Changing a minibinder against a MULE transposase domain

The target, a MULE transposase domain-containing protein from Acereae: MDPRFFFRYTILEDGSLGNLFWSDAMSRCDYRYFGDVISFDSTYRTNSYHRPLVIFVGVNNHTKTTIFGFGLLVDETVDTYTWILQTFLQAIHGKCPISVVTDGDKAMSKAIRLVMPTAVRRLCSWHLERNVQTNVGDSGFTQAYTHLMLTYMTELEFESEWLKVIDRFGLQHNE

The starting binder, 66 residues long: RRRRRIVREVEGYADDGSGVEESDAVRRLIVLLSEFQEVFVFDDDDDEPIDRLIDSIVEFIKILTS

Here is the predicted structure of the unmutated complex.
């Protein structure tokens, strides 16, 4: 177990703070056990800096959300997403996930293909990712979700199977 | 228009004992984290990832100021 608190940040040409990533020791330990499937919870919270927030998320063996790391970004470009994904891999000692769940953002998708070429990319809408976060406590849902994310299939097959999971657990309007 | 170029990267591991130096960049980082944390403190939101975010920011600031 690596007991350290991991962080990295960048400095822009004008001297201001650029990208920032951090992950505590427990988060990196959890990744070793639960990092086969990860998702990116991308939230935009404006303040004086207008910086996007990215959360690296998975599900533990107690059917609860677990966090692998946090990123505070300067923008939503391919270059910035490439940096955050490379930094994440460094924090977790280069162990690439099997499956990555994203919301279809083209810049993020391209960065994943560049940085994590072996990972299978699964598209989920923002609403579907939120349903996962709010329903993780249901072990039947968690088992179905984890199985689906680790099963090899096309993007069209995945979307079809994902809709079946949503229907099975009644999650069409879980907002 | 103008791309924001990165001129350097700073890597830190709080427990290596030599990695975190007080500097203008670290001061700006503490300010950013404190301001960012305040965005969520007044939200009436029970989101578990946000609670973890706030806790991790508190820990991060403690490391940077120790």
């Amino acid at each position: 177990m690596d007991p350290r608190f991991f962080f990295r940040y960048t400095i822009l040409e004008d001297g201001s703070l650029g990208n920032l990533f951090w992950s505590d020791a427990m988060s990196r330990c959890d990744y070793r056990y639960f990092g086969d499937v990860i998702s990116f919870d991308s939230t935009y919270r404006t303040n004086s800096y207008h910086r996007p927030l990215v959360i690296f998320v998975g599900v533990n063996n107690h059917t609860k959300t677990t966090i692998f790391g946090f990123g505070l970004l300067v923008d939503e470009t391919v270059d910035t997403y490439t940096w955050i994904l490379q930094t994440f891999l460094q924090a977790i000692h280069g162990k690439c996930p099997i499956s990555v769940v994203t919301d279809g953002d083209k810049a993020m998708s391209k960065a994943i293909r560049l940085v994590m070429p072996t990972a299978v990319r699964r598209l989920c809408s923002w609403h579907l990712e939120r349903n996962v976060q709010t329903n993780v406590g249901d072990s039947g849902f968690t088992q179905a979700y984890t199985h689906l994310m680790l099963t090899y299939m096309t993007e069209l097959e995945f979307e079809s199977e994902w809709l079946k999971v949503i229907d099975r657990f009644g999650l069409q309007h879980n907002e | 228009r103008r791309r924001r170029r990165i001129v350097r990267e700073v890597e830190g591991y709080a427990d290596d004992g030599s990695g975190v130096e007080e500097s203008d960049a670290v001061r700006r980082l503490i300010v950013l984290l404190s301001e960012f944390q305040e965005v969520f403190v007044f939200d009436d939101d029970d989101d578990e990832p946000i609670d973890r975010l706030i806790d991790s920011i508190v820990e991060f600031i403690k490391i940077l100021t120790s």

At the start, the binder's strand pairs backbone to backbone with the target strand running from Phe5 to Ile11. The binder's two helices cover a largely hydrophobic surface that includes target Leu20, Trp22, Leu53, Phe70 and Leu72. Every structure and outcome here is a computer prediction, and none has been tested by experiment. Each design is made from, and compared with, the best so far, called the working design.

1. Problem: How does Val10→Phe/Phe36→Ile/Ile57→Leu stack up against the working design on predicted binding? Solution: Behind it. In the working design, strand residue Val10 pairs with target Tyr9, Phe36 in the first helix rests on target Leu53 and Leu72, and Ile57 in the second meets target Trp22. The variant cannot be placed reliably. All three positions stay hydrophobic, so altered shape may be the trouble.

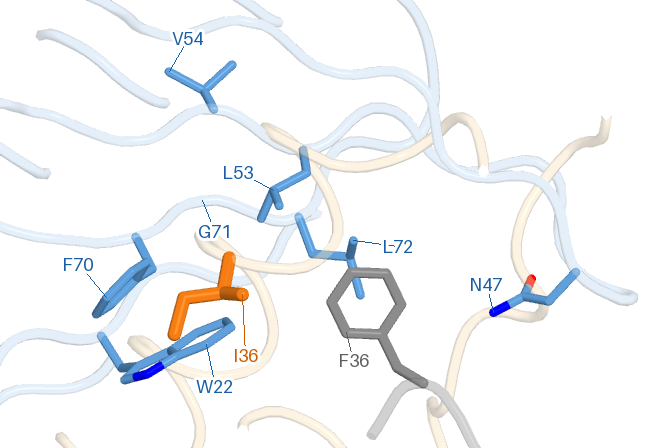
Phe36→Ile, overlaid on the earlier pose near target Trp22, Leu53, Phe70 and Leu72, with the old side chain gray, the new one orange and target residues blue. In every panel, a dashed line is a polar contact in that particular model; some don't hold up in repeat predictions, and the text doesn't count them.

2. Problem: True or false: Arg2→Lys/Gly12→Ile is predicted to weaken binding. Solution: True. Binder Arg2, in the opening loop, has no lasting contact, while Gly12 makes a backbone hydrogen bond with target Phe7. No dependable pose emerges for the variant. A branched side chain in place of glycine could crowd the paired strands, though that change is not tested alone.

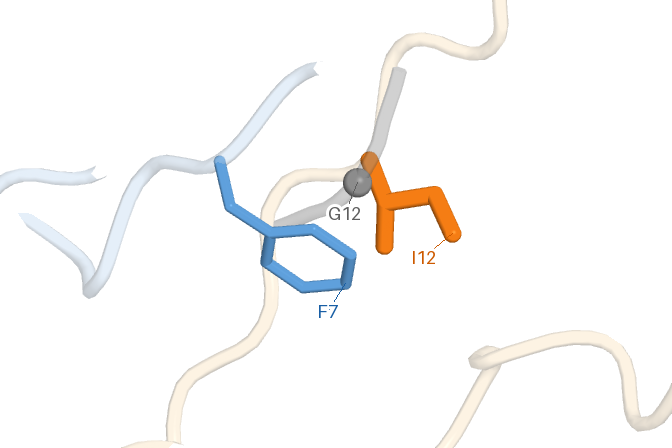
Gly12→Ile beside target Phe7.

3. Problem: Is Arg2→Tyr/Arg5→Glu/Glu9→Tyr a stronger or weaker predicted binder than the working design? Solution: Weaker. Binder Arg5 forms a salt bridge with target Glu13, and Glu9 forms one with target Arg8 while hydrogen bonding to target Trp83. The variant's placement is uncertain, but glutamate at position 5 would face a like charge, and tyrosine at 9 cannot form a salt bridge.

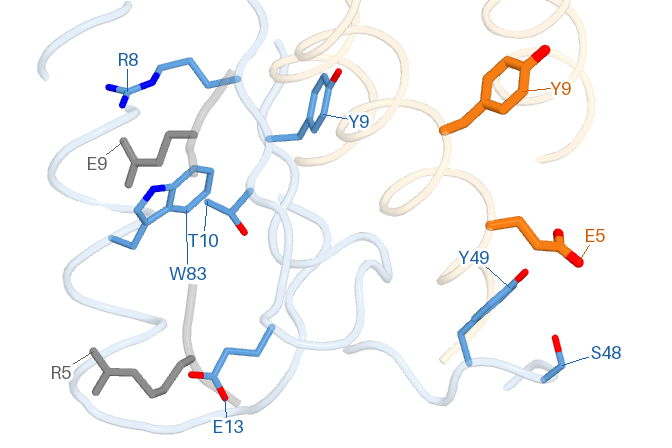
Glu9→Tyr and Arg5→Glu, overlaid on the earlier pose near target Arg8, Glu13 and Trp83.

4. Problem: Is Arg2→Glu/Glu11→Thr expected to bind less or more avidly than the working design? Solution: Less avidly. Binder Glu11 lies along target Arg8, and threonine would offer that arginine a shorter, uncharged neighbor. The other change reverses a charge with no steady partner. Without a trustworthy pose, either could be responsible.

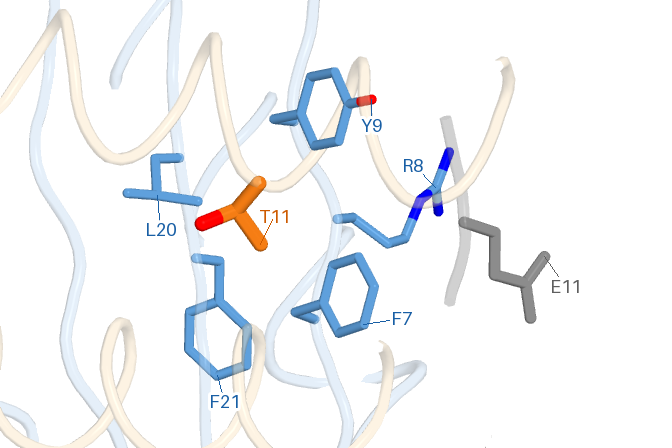
Glu11→Thr, overlaid on the earlier pose near target Phe7, Arg8 and Tyr9.

5. Problem: How does predicted binding shift, if at all, with Ile6→Val/Glu9→Arg/Leu33→Tyr? Solution: It shifts downward. Binder Ile6 touches target Thr10, and helical Leu33 touches target Leu20. The new contacts cannot be read with confidence. Arginine at position 9 would trade attraction to target Arg8 for repulsion, a plausible cost, although the two size changes may also matter.

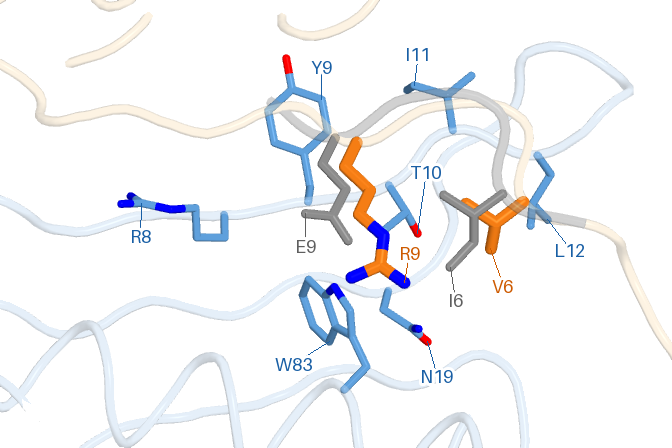
Glu9→Arg and Ile6→Val near target Arg8, Thr10 and Trp83.

6. Problem: Where does Arg2→Met/Glu59→Ala stand against the working design on predicted binding? Solution: Behind it. Binder Glu59, in the second helix, sits near the like charge of target Asp24 but also leans on target Phe5. Alanine would remove the repulsion along with much of that packing. The complex is too uncertain to separate this from the loss of charge at position 2.

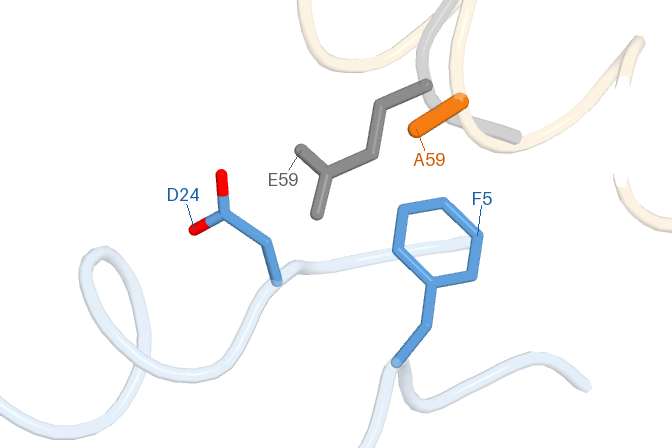
Glu59→Ala near target Phe5 and Asp24.

7. Problem: True or false: Arg3→His/Val10→Ile makes a weaker predicted binder. Solution: True. Binder Arg3 reaches from the opening loop to a salt bridge with target Asp79, which a shorter, mostly neutral histidine is unlikely to keep. Isoleucine adds a carbon where Val10 meets target Tyr9. The variant finds no convincing placement, so the cause stays open.

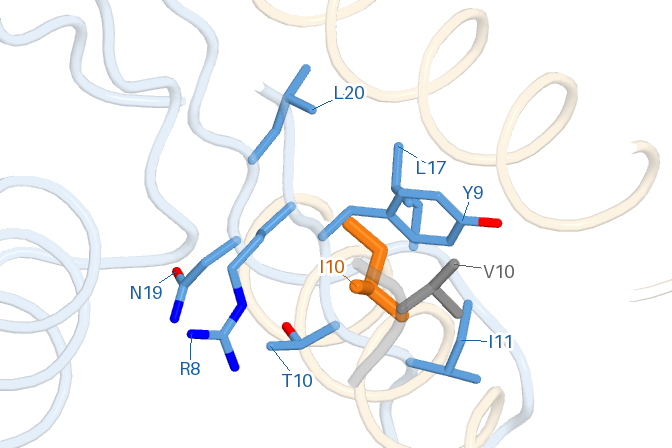
Val10→Ile, overlaid on the earlier pose near target Tyr9, Leu17 and Leu20.

8. Problem: Is Arg4→Phe/Ile6→Trp predicted to bind more strongly or more weakly than the working design? Solution: More weakly. Binder Arg4 lies against target Leu12, and Ile6 against target Thr10. Two rigid aromatic side chains may fit this loop poorly, but there is no reliable pose to confirm it.

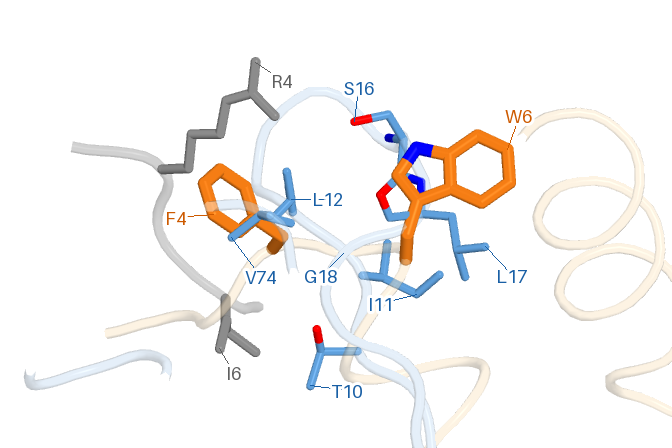
Ile6→Trp and Arg4→Phe, overlaid on the earlier pose near target Thr10, Ile11 and Leu12.

9. Problem: Should Glu9→Tyr/Asp15→Arg bind less or more avidly, according to the prediction? Solution: Less avidly. Binder Glu9 and Asp15 lie against target Arg8 and Arg4, respectively, and the variant removes both acids and adds a positive charge. Its pose is unresolved. Every design replacing Glu9 so far falls behind, suggesting that the acid matters, though other changes always accompany it.

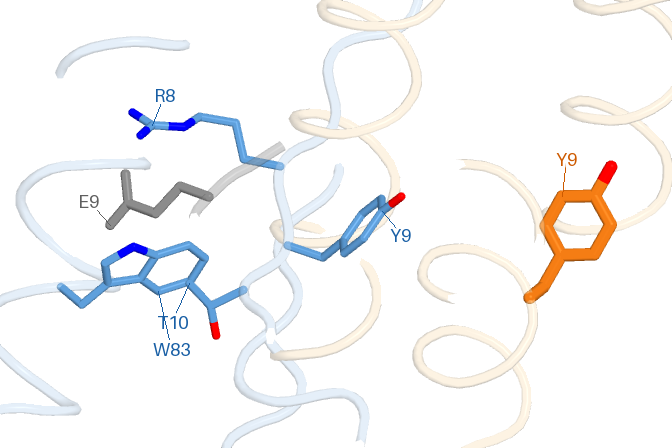
Glu9→Tyr, overlaid on the earlier pose near target Arg8, Thr10 and Trp83.

10. Problem: Which way, if any, does Asp44→Pro/Lys62→Gln/Ser66→Asn move predicted binding? Solution: Sharply upward, and this becomes the working design. None of the three old residues holds a steady contact, nor do Pro44 and Asn66. Gln62, in the second helix, now rests on target Ser16 and hydrogen bonds to the backbone of target Leu17. The pose also shifts, with the helices roughly trading places: the first now covers target Phe5 and Trp22, and the second lies by target Tyr49. Proline may stiffen the loop between them while glutamine secures the new arrangement, but no single change can take the credit.

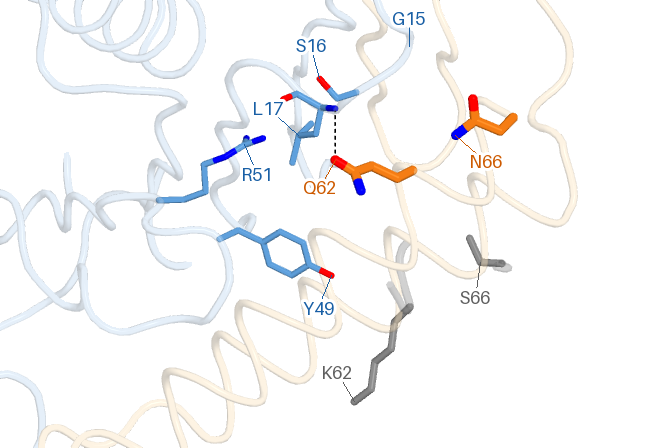
Lys62→Gln and Ser66→Asn near target Gly15, Ser16 and Leu17, with the old binder overlaid on the new pose.

11. Problem: How does Arg4→Gly/Phe36→Leu/Asp55→Asn compare with the working design on predicted binding? Solution: Far behind it. Binder Arg4 has a salt bridge to target Asp75, whereas glycine only grazes target Leu12. Phe36 sits against target Trp22 and Phe70, whereas leucine just brushes target Trp22 and Thr46. Asn55 loses the hydrogen bonds that Asp55, in the second helix, makes to target Ser48. The pose moves, probably because several anchors loosen together.

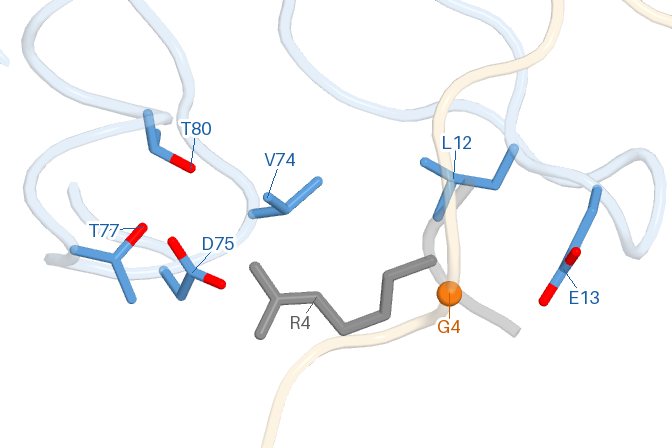
Arg4→Gly near target Leu12, Glu13 and Asp75.

12. Problem: True or false: Arg2→Tyr/Gln37→Arg/Ile54→Trp lowers predicted affinity. Solution: True, by a wide margin. Binder Arg2 hardly reaches target Glu13, but Gln37 in the first helix hydrogen bonds to target Asp24 and Ser27, and Ile54 in the second fits against target Asn47 and Leu72. The variant has no credible pose. Larger side chains may overfill these two helical sites, even though arginine complements an aspartate's charge.

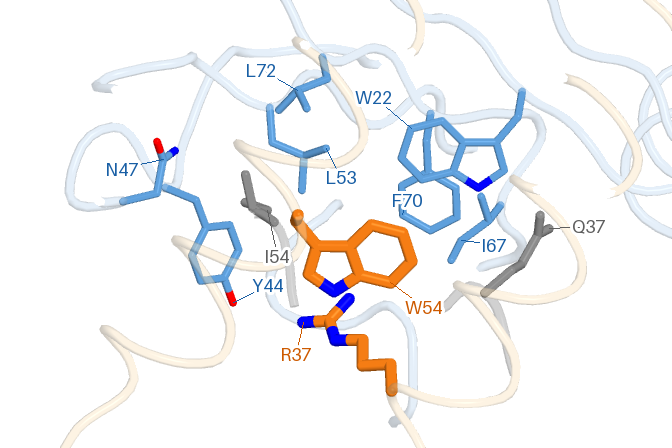
Gln37→Arg and Ile54→Trp, overlaid on the earlier pose near target Asn47, Phe70 and Leu72.

13. Problem: Is Ile30→Val/Ile50→Leu a stronger or weaker predicted binder than the working design? Solution: Stronger, so both changes carry forward. Val30, in the first helix, keeps isoleucine's contacts with target Phe5 and Phe7. Position 50, in the second, moves from target Tyr44 to target Arg45. Binder Arg4 meanwhile leaves target Asp75 for Leu12. Leucine generally suits a helix better than isoleucine, which may help, but the contacts do not clearly explain the gain.

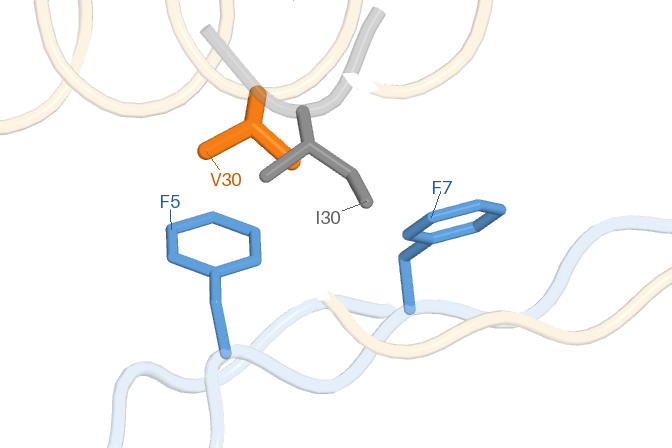
Ile30→Val beside target Phe5 and Phe7.

14. Problem: Is Arg8→Lys/Thr65→His expected to bind less or more avidly? Solution: More avidly, making it the working design. Lys8 keeps arginine's backbone pairing and packing with target Ile11. At the end of the second helix, Thr65 touches target Ile11 and hydrogen bonds to the backbone of target Gly15. His65 keeps the Ile11 contact and adds packing and a hydrogen bond with target Tyr9, while binder Asn66 takes over the bond to Gly15. A polar ring plausibly suits tyrosine, which offers both an aromatic face and a hydroxyl.

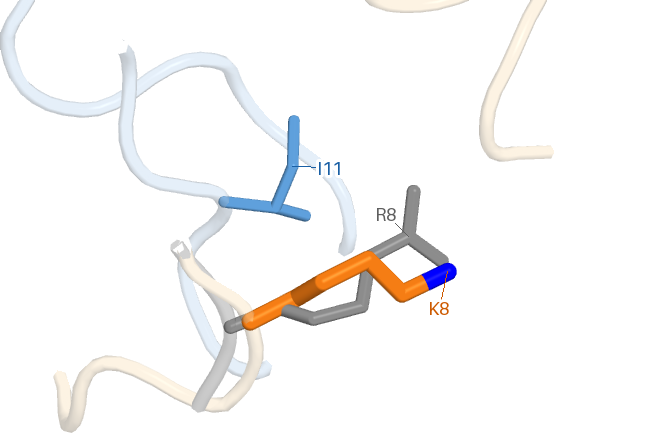
Arg8→Lys beside target Ile11.

15. Problem: Does predicted binding shift with Lys8→Arg/Val39→Phe? Solution: Hardly at all, and the working design stays. Either basic residue at strand position 8 makes the same contacts with target Ile11, and position 39 in the first helix has no steady partner before or after. Binder Asp47 and Asp51 each lose a bond to target Arg45 without evident cost. Since restoring arginine matters little here, His65 is the likelier source of the previous gain.

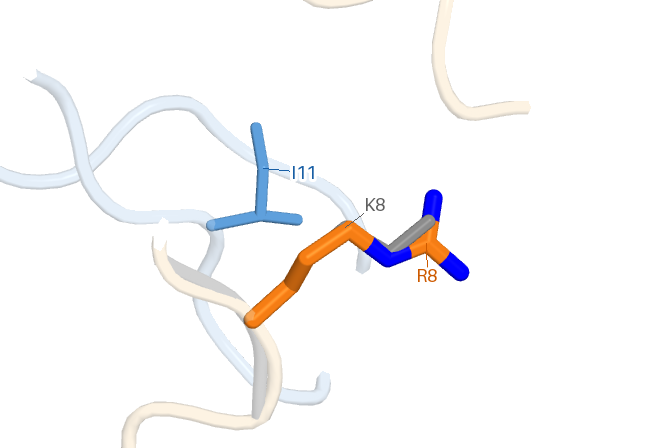
Lys8→Arg beside target Ile11.

16. Problem: How does Ile6→Val/Val39→Ala measure up on predicted binding? Solution: Roughly level, so neither change is kept. Val6 still reaches target Thr10, and Ala39, like valine, stays clear of the target. Elsewhere, binder Gln37 gains a hydrogen bond to target Trp22 while bonds to target Arg45 and Thr46 lapse. Position 39 appears tolerant of both large and small side chains in this pose.

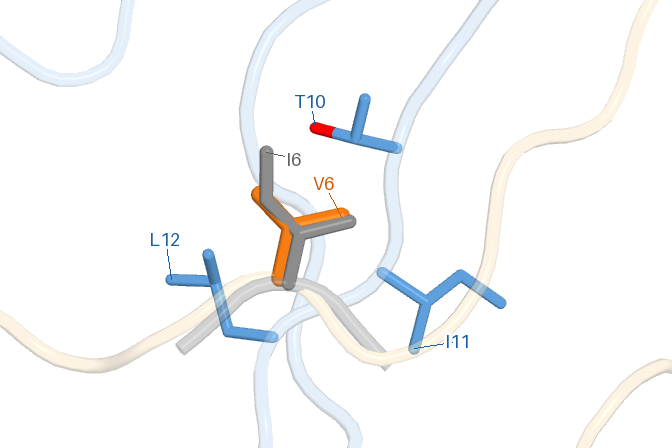
Ile6→Val near target Thr10, Ile11 and Leu12.

17. Problem: True or false: Lys8→Arg/Leu33→Tyr/Val58→Ile makes a weaker predicted binder. Solution: True, so the working design stays. Arg8 keeps its contacts with target Ile11, and Ile58 keeps valine's with target Leu17 and Tyr49. Binder Leu33 touches target Phe5 and Trp22, and tyrosine also reaches target Phe7 and Leu20. Broader contact need not mean better fit: the hydroxyl may be poorly accommodated among hydrophobic residues, or the extra bulk at 33 or 58 may crowd the helices.

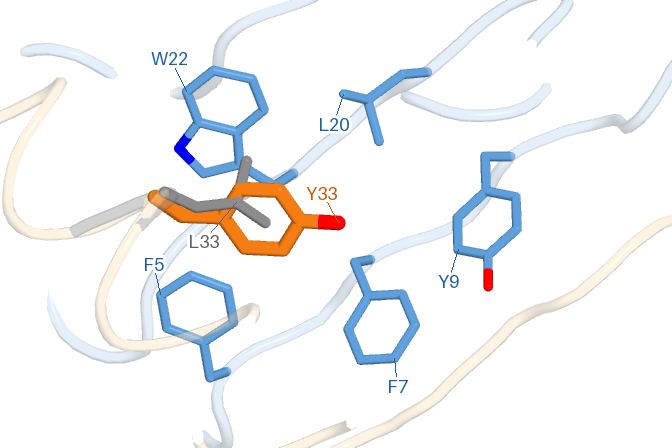
Leu33→Tyr among target Phe5, Phe7, Leu20 and Trp22.

18. Problem: Is Phe36→Leu/Val41→Ile a stronger or weaker predicted binder than the working design? Solution: Neither; it is about on par and is not adopted. In the first helix, Leu36 keeps target Trp22 but loses Leu53 and Phe70. Ile41 trades valine's backbone hydrogen bond to target Gln133 for packing against target Ile67 and Val132. These effects may offset each other, and the result suggests that Leu36 alone does not explain the large drop in design 11.

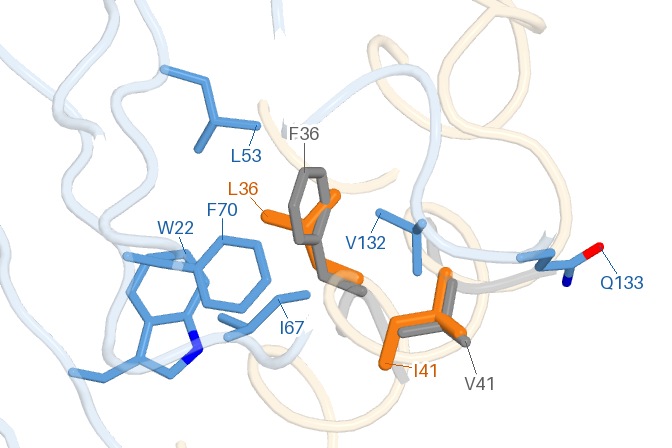
Val41→Ile and Phe36→Leu near target Trp22, Ile67, Phe70 and Val132.

The best design overall is design 14, predicted to bind far better than the start and with a confidently modelled interface. It carries Arg8→Lys/Ile30→Val/Asp44→Pro/Ile50→Leu/Lys62→Gln/Thr65→His/Ser66→Asn.

Its sequence: RRRRRIVKEVEGYADDGSGVEESDAVRRLVVLLSEFQEVFVFDPDDDEPLDRLIDSIVEFIQILHN

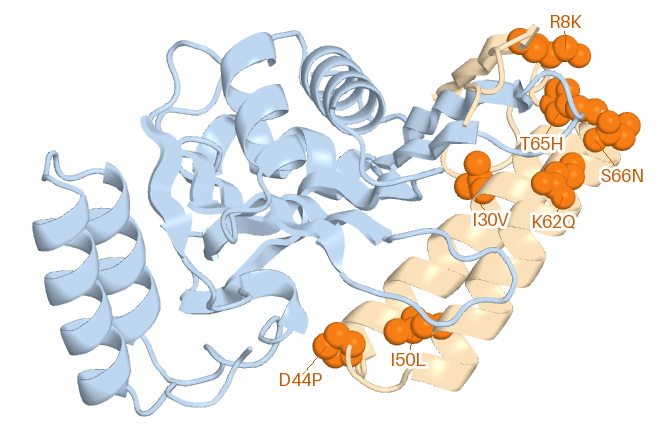
The final complex, with the target pale blue, the binder pale orange and the side chains that differ from the start as orange spheres.

The predictions favor a binder strand paired along target Phe5 to Ile11, with complementary charges on and before it: binder Arg3 and Arg5 for target Asp79 and Glu13, and binder Glu9 and Glu11 for target Arg8. In the first helix, they favor hydrophobic residues at 30, 33, 36 and 40, covering target Phe5, Trp22, Leu53 and Phe70, with Gln37 bonding to target Asp24. In the second, they favor aliphatic residues at 50, 54, 58 and 61, Asp55 for target Ser48, and polar Gln62, His65 and Asn66 for target Tyr9 and the backbone at Gly15 and Leu17. Proline at 44 accompanies the largest predicted gain, while binder positions 6, 8 and 39 tolerate some variation.

The predictions discourage removing or reversing paired charges, replacing binder Gly12 with a branched residue, and enlarging the side chains at binder positions 33, 37 and 54. Because every design combines changes, these preferences for individual positions remain inferences.